# Side-chain preferences of an antibody Fv against a Carnobacterium DUF2969 protein

A surface rich in carboxylates poses a chemical problem: a binder must compensate for the water it displaces from charged groups while also fitting the nonpolar side chains between them. The site examined here, on a DUF2969 domain-containing protein from Carnobacterium, spread such a mixture across loops, strands and a helix. All structures and binding outcomes were computed rather than measured.

Target sequence: MSKGNKKIQVEVKETPNNREGFVELELYVNDEKIGQLQQEEGQTVTVKTNSGTESKVRTVDEGINKLIMDYNLYQM

Starting Fv: VH: QVQLVQSGAEVKKPGASVKVSCKAFGYGLDASYIHWVRQAPGQGLEWVGWITLGRGRTNYAQKFQGRVTMTRDTSISTAYMELSRLRSDDTAVYYCARSLWTVFRLKIWGQGTMVTVSS VL: DIQMTQSPSSVSASVGDRVTIACRASESISISLNWYQQRPGKAPQLLIYAASILKSGVPSRFSGSGSGTDFTLTINSLQPEDFATYYCQQYYSDPLTFGGGTKLEIK

Binder residues carry the prefix HC (heavy chain) or LC (light chain), and unprefixed residues belong to the target. Numbering is sequential along each chain and follows no antibody scheme. Each variant was built on the running best, initially the starting Fv, and compared with it.

## CDR-H2 and CDR-H3

Consider HC T52→Y, which was predicted to worsen binding. The CDR-H2 threonine had rested against E20 and hydrogen-bonded to it, whereas tyrosine bonded to the backbone of G21. HC R55 lost its hydrogen bonds with E20, and HC R57 its salt bridge to that residue. HC D30 gained contacts with R19 and the E20 backbone but brought its negative charge near E20. The bulky ring probably disrupted the network around this glutamate, and threonine was retained.

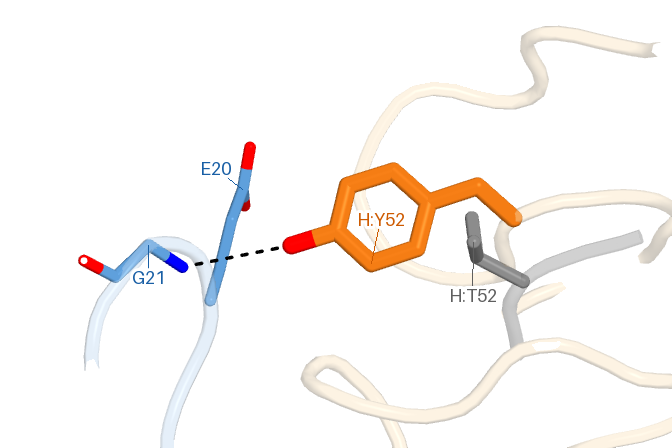
HC T52→Y beside E20 and G21, with the old side chain gray, the new one orange and target residues blue. These views use one predicted model apiece and draw its polar contacts as dashes; a bond that most other predictions lack is treated as absent in the text.

The HC W101→R variant was no different from the running best in predicted binding and was set aside. In CDR-H3, tryptophan had lain across G21, F22, V23, Q39, E40 and E41, while arginine kept only V23. The contacts did not explain why so much packing could be given up.

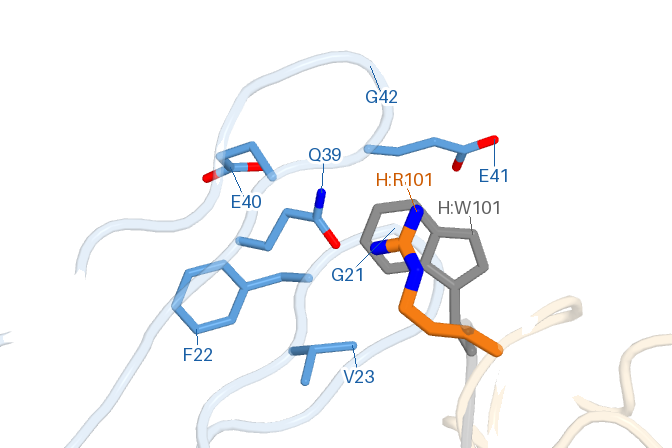
HC W101→R among G21 to V23 and Q39 to E41.

Taken as a pair, HC R105→K and LC S56→T were expected to give binding about as tight as that of the running best. Lysine only grazed V12, against which arginine had packed, and either LC side chain merely brushed E11. HC W101 also drew away from G21, Q39 and E40. These contacts appeared to matter little, and neither replacement was kept.

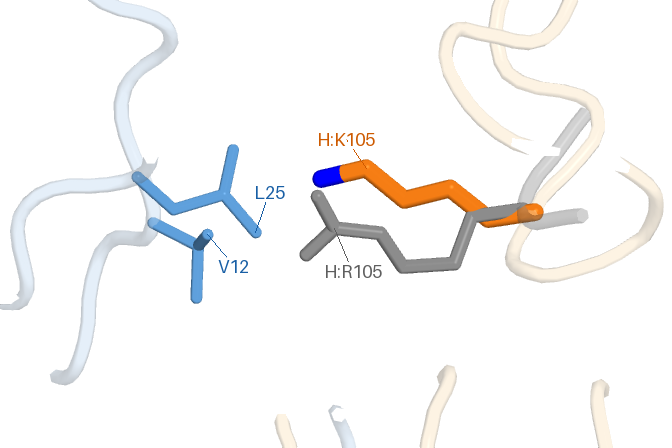
HC R105→K near V12 and L25.

## The target's stretch from E11 to E20

Modelled binding with HC Y27→W held. The CDR-H1 tyrosine had leaned on P16, and the larger indole leaned on T15 instead. This was plausibly an even exchange, and tyrosine stayed.

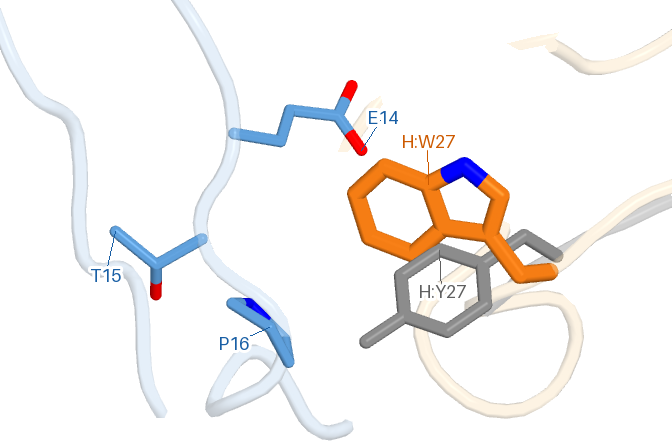
HC Y27→W alongside E14, T15 and P16.

Consider next HC R55→D, which weakened computed binding. Arginine had formed a salt bridge with E41 and backbone-mediated hydrogen bonds with E20. Aspartate still touched E20 but lost those bonds and set one carboxylate beside another, while HC T52 lost its hold on E20. Charge repulsion and the broken network were the likely causes, and arginine was retained.

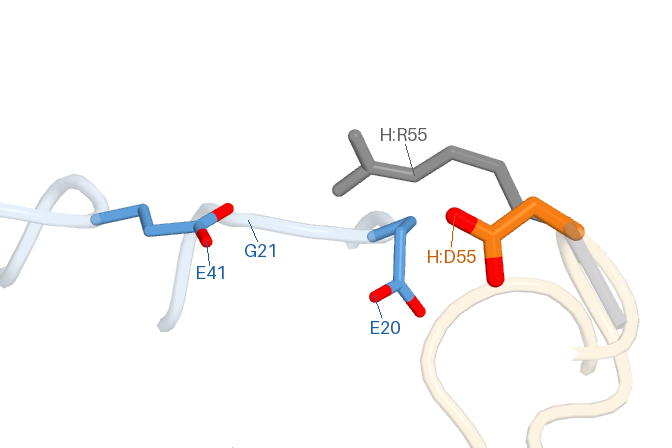
HC R55→D with E20, G21 and E41.

Taken alone, the LC S56→T variant was predicted to bind about as tightly as the running best and was not adopted. Both small hydroxyl side chains in CDR-L2 only skimmed E11, so the added methyl group presumably had little to engage. LC I53 lost contact with I68 at no evident cost.

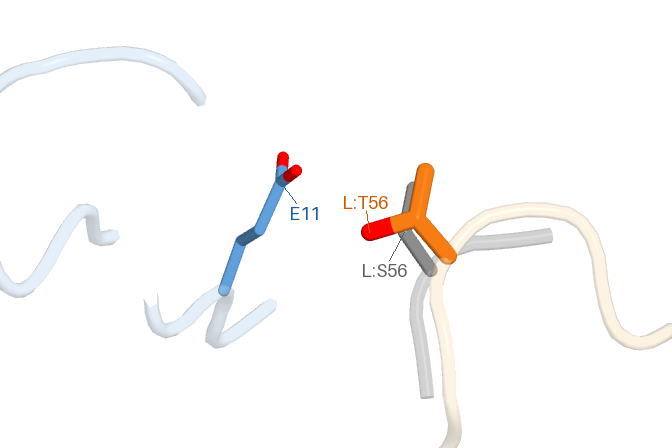
LC S56→T near E11.

Predicted binding with HC T52→N and HC T102→Q worsened, and both were discarded. Glutamine hydrogen-bonded to Q39, where threonine had only brushed V23, Q39 and V60. Asparagine, however, scarcely reached E20, and HC R55 lost its bond to the E20 backbone. Disturbance around E20 was again a plausible cause, although the two replacements were not separated.

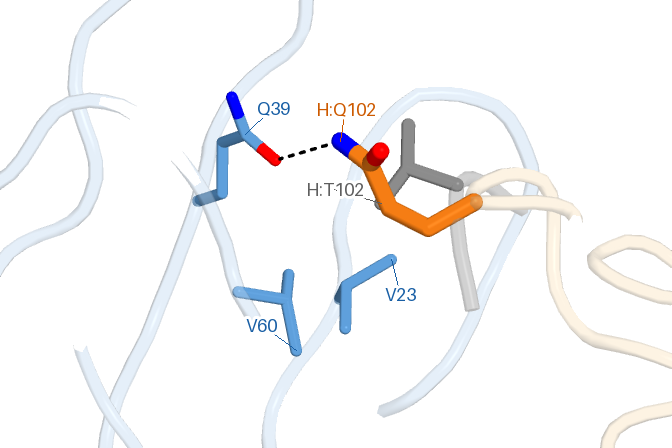
HC T102→Q with V23, Q39 and V60.

Consider HC A31→S, which tended to leave modelled binding alone. Alanine and serine both sat against N18 and R19. The added hydroxyl found no hydrogen-bond partner on the target, which may explain the lack of gain, and alanine remained.

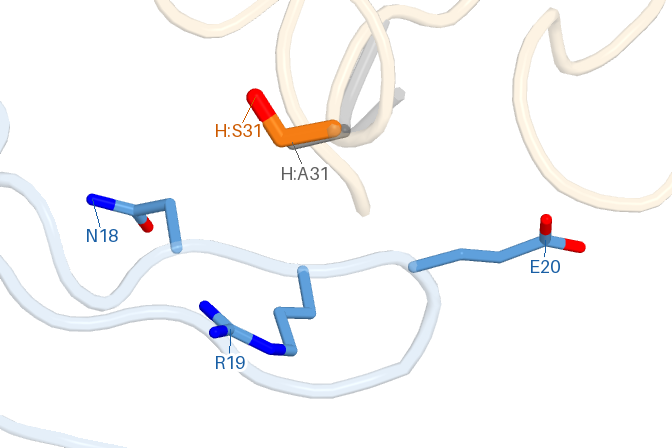
HC A31→S beside N18, R19 and E20.

The HC R105→N variant roughly matched the running best in computed binding and was not carried forward. The shorter, neutral side chain gave up V12 and made no lasting contact with the target. Together with the lysine variant, this suggested that neither the reach nor the charge of arginine contributed much here.

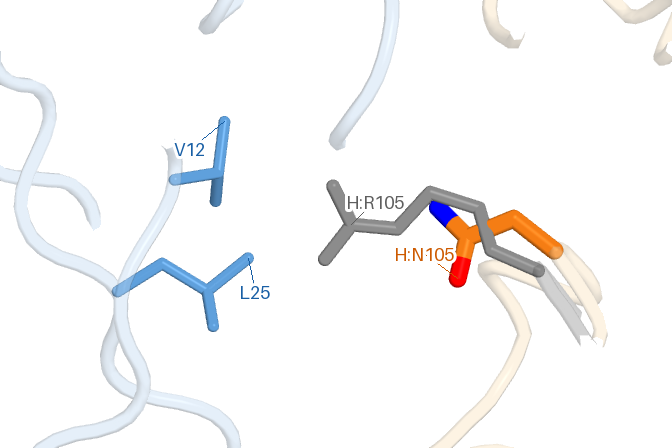
HC R105→N near V12 and L25.

On its own, HC T52→S was expected to give much the same affinity as the running best. Serine preserved the hydrogen bond to E20 but lost the packing, while HC Y33 now touched E20 and hydrogen-bonded to it. A small hydroxyl side chain thus seemed sufficient, perhaps with help from that tyrosine. Threonine stayed in place.

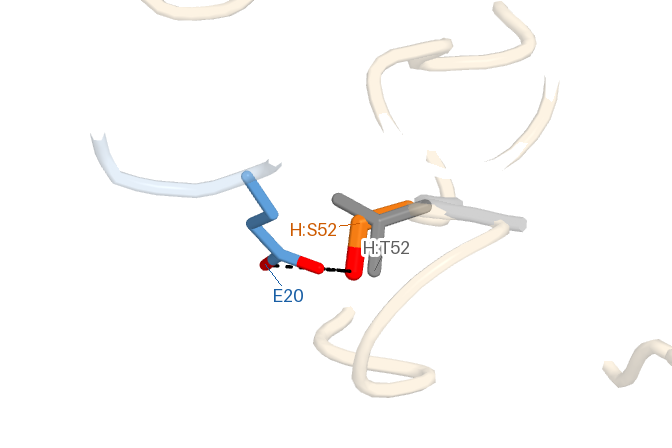
HC T52→S beside E20.

## CDR-H1 and CDR-L1

Binding with HC Y27→M held in the predictions. Methionine left P16 and found no stable partner, implying that the ring's contact with the proline was dispensable. The running best was unchanged.

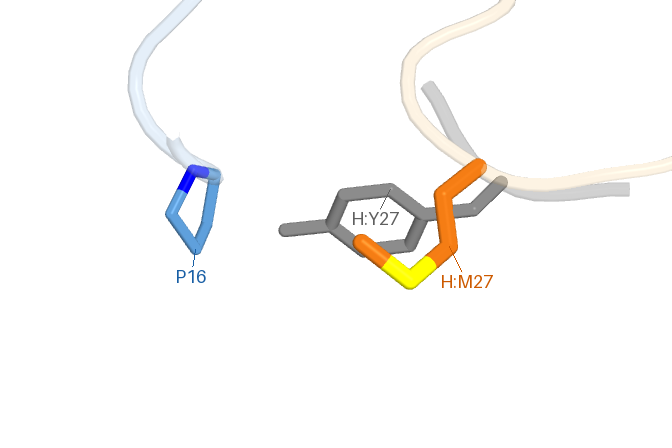
HC Y27→M near P16.

Consider HC G28→N, which was predicted to improve binding. Glycine had made no persistent contact, whereas asparagine hydrogen-bonded to E14 and the backbone of T15 and rested against N18. An amide can both donate and accept hydrogen bonds, which probably suited this polar stretch. Although LC Y49 lost its packing against V12, the variant became the running best.

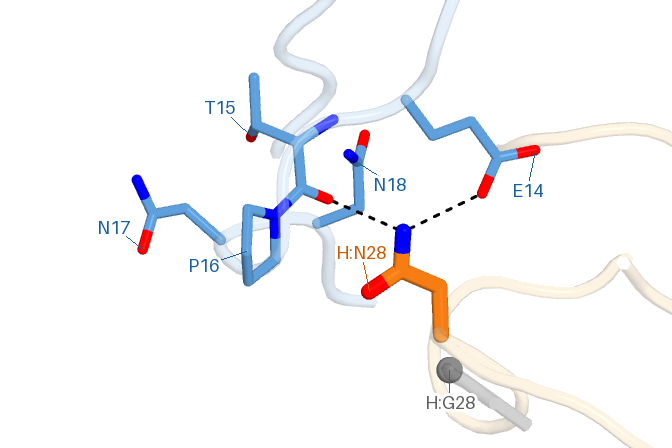
HC G28→N along the target segment from E14 to N18.

The LC S30→E variant was a stronger predicted binder than the running best. The CDR-L1 serine had no regular partner, but the longer, charged glutamate formed a salt bridge with R58. The gain likely reflected a match to this local positive charge on an otherwise acidic site. The replacement was carried forward with HC N28.

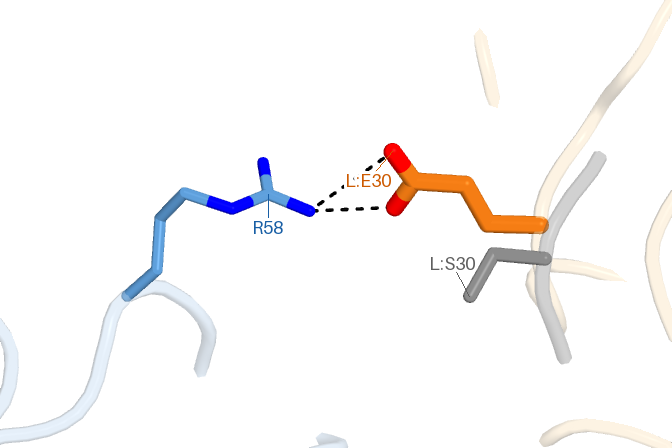
LC S30→E with R58.

Taken alone, HC Y27→R was expected to bind less tightly than the running best to which it was added. In this background tyrosine lay against E14, and arginine, despite its complementary charge, made no sustained contact. Since methionine had earlier shed the P16 contact without penalty, the cost may have been specific to the E14 packing or to arginine itself. Tyrosine was kept.

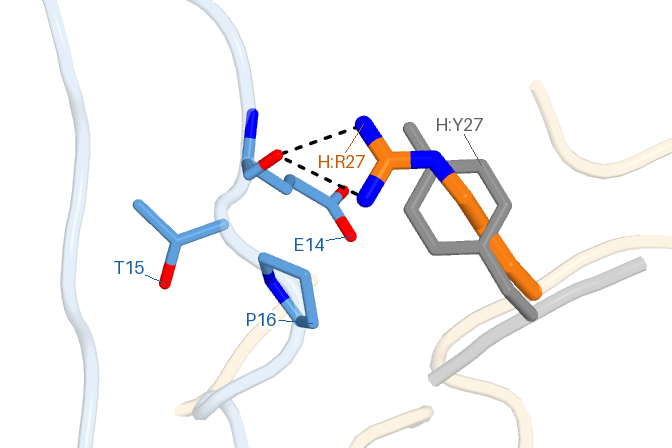
HC Y27→R alongside E14, T15 and P16.

## CDR-H3 and the target helix

Computed binding with HC T102→P and HC R105→W improved, and both were kept. Arginine had only grazed V12 and I64, whereas tryptophan packed against V12, V60 and I64 and hydrogen-bonded to D61. An indole offers a broad nonpolar face and an NH donor, a plausible fit for a hydrophobic patch beside a carboxylate. Neither threonine nor proline at HC 102 made consistent contact, but proline may have shaped the loop, so neither replacement could be credited alone. Elsewhere, HC R55 exchanged its bond to the E20 backbone for a salt bridge with E20, HC W101 gained a hydrogen bond to Q39, and LC I53 settled against V10.

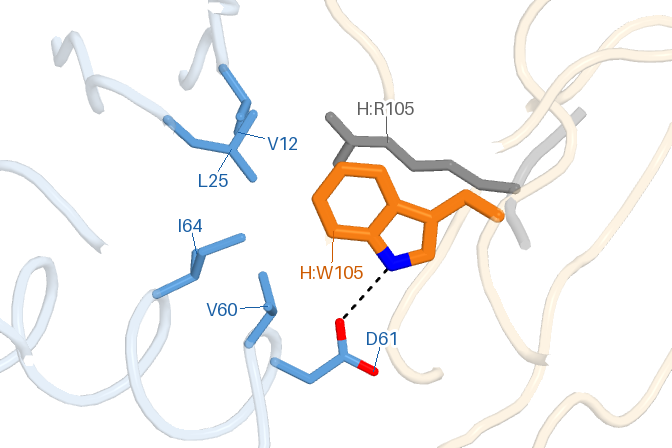
HC R105→W among V12, L25, V60, D61 and I64.

## The interface as a whole

The best design overall combined HC G28→N, HC T102→P, HC R105→W and LC S30→E. It was predicted to bind far better than the starting Fv, and its interface was modelled with confidence.

Final Fv: VH: QVQLVQSGAEVKKPGASVKVSCKAFGYNLDASYIHWVRQAPGQGLEWVGWITLGRGRTNYAQKFQGRVTMTRDTSISTAYMELSRLRSDDTAVYYCARSLWPVFWLKIWGQGTMVTVSS VL: DIQMTQSPSSVSASVGDRVTIACRASESIEISLNWYQQRPGKAPQLLIYAASILKSGVPSRFSGSGSGTDFTLTINSLQPEDFATYYCQQYYSDPLTFGGGTKLEIK

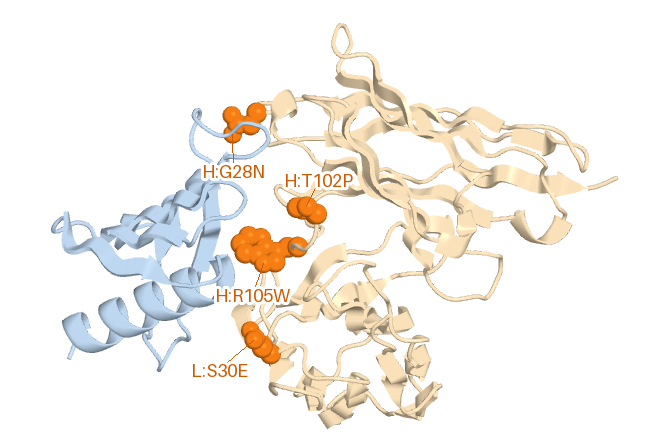
The final complex, with the target pale blue, the binder pale orange and side chains that differ from the start shown as orange spheres.

The predictions favored a binder that surrounded E20 with a small hydroxyl side chain at HC 52 and arginines at HC 55 and HC 57, both of which also paired with E41. They further favored an amide at HC 28 facing E14 and T15, a carboxylate at LC 30 facing R58 despite nearby E62, and tryptophan at HC 105 over V12, V60 and I64, accompanied by proline at HC 102. HC R98 and LC Y91 engaged E14 and D61, respectively, although they, like HC R57, were never varied. The replacements tried at HC 31, HC 101 and LC 56 made little predicted difference. The models argued against a bulky ring at HC 52, an acid at HC 55, the pairing of HC N52 with HC Q102, and arginine at HC 27 once tyrosine there lay against E14.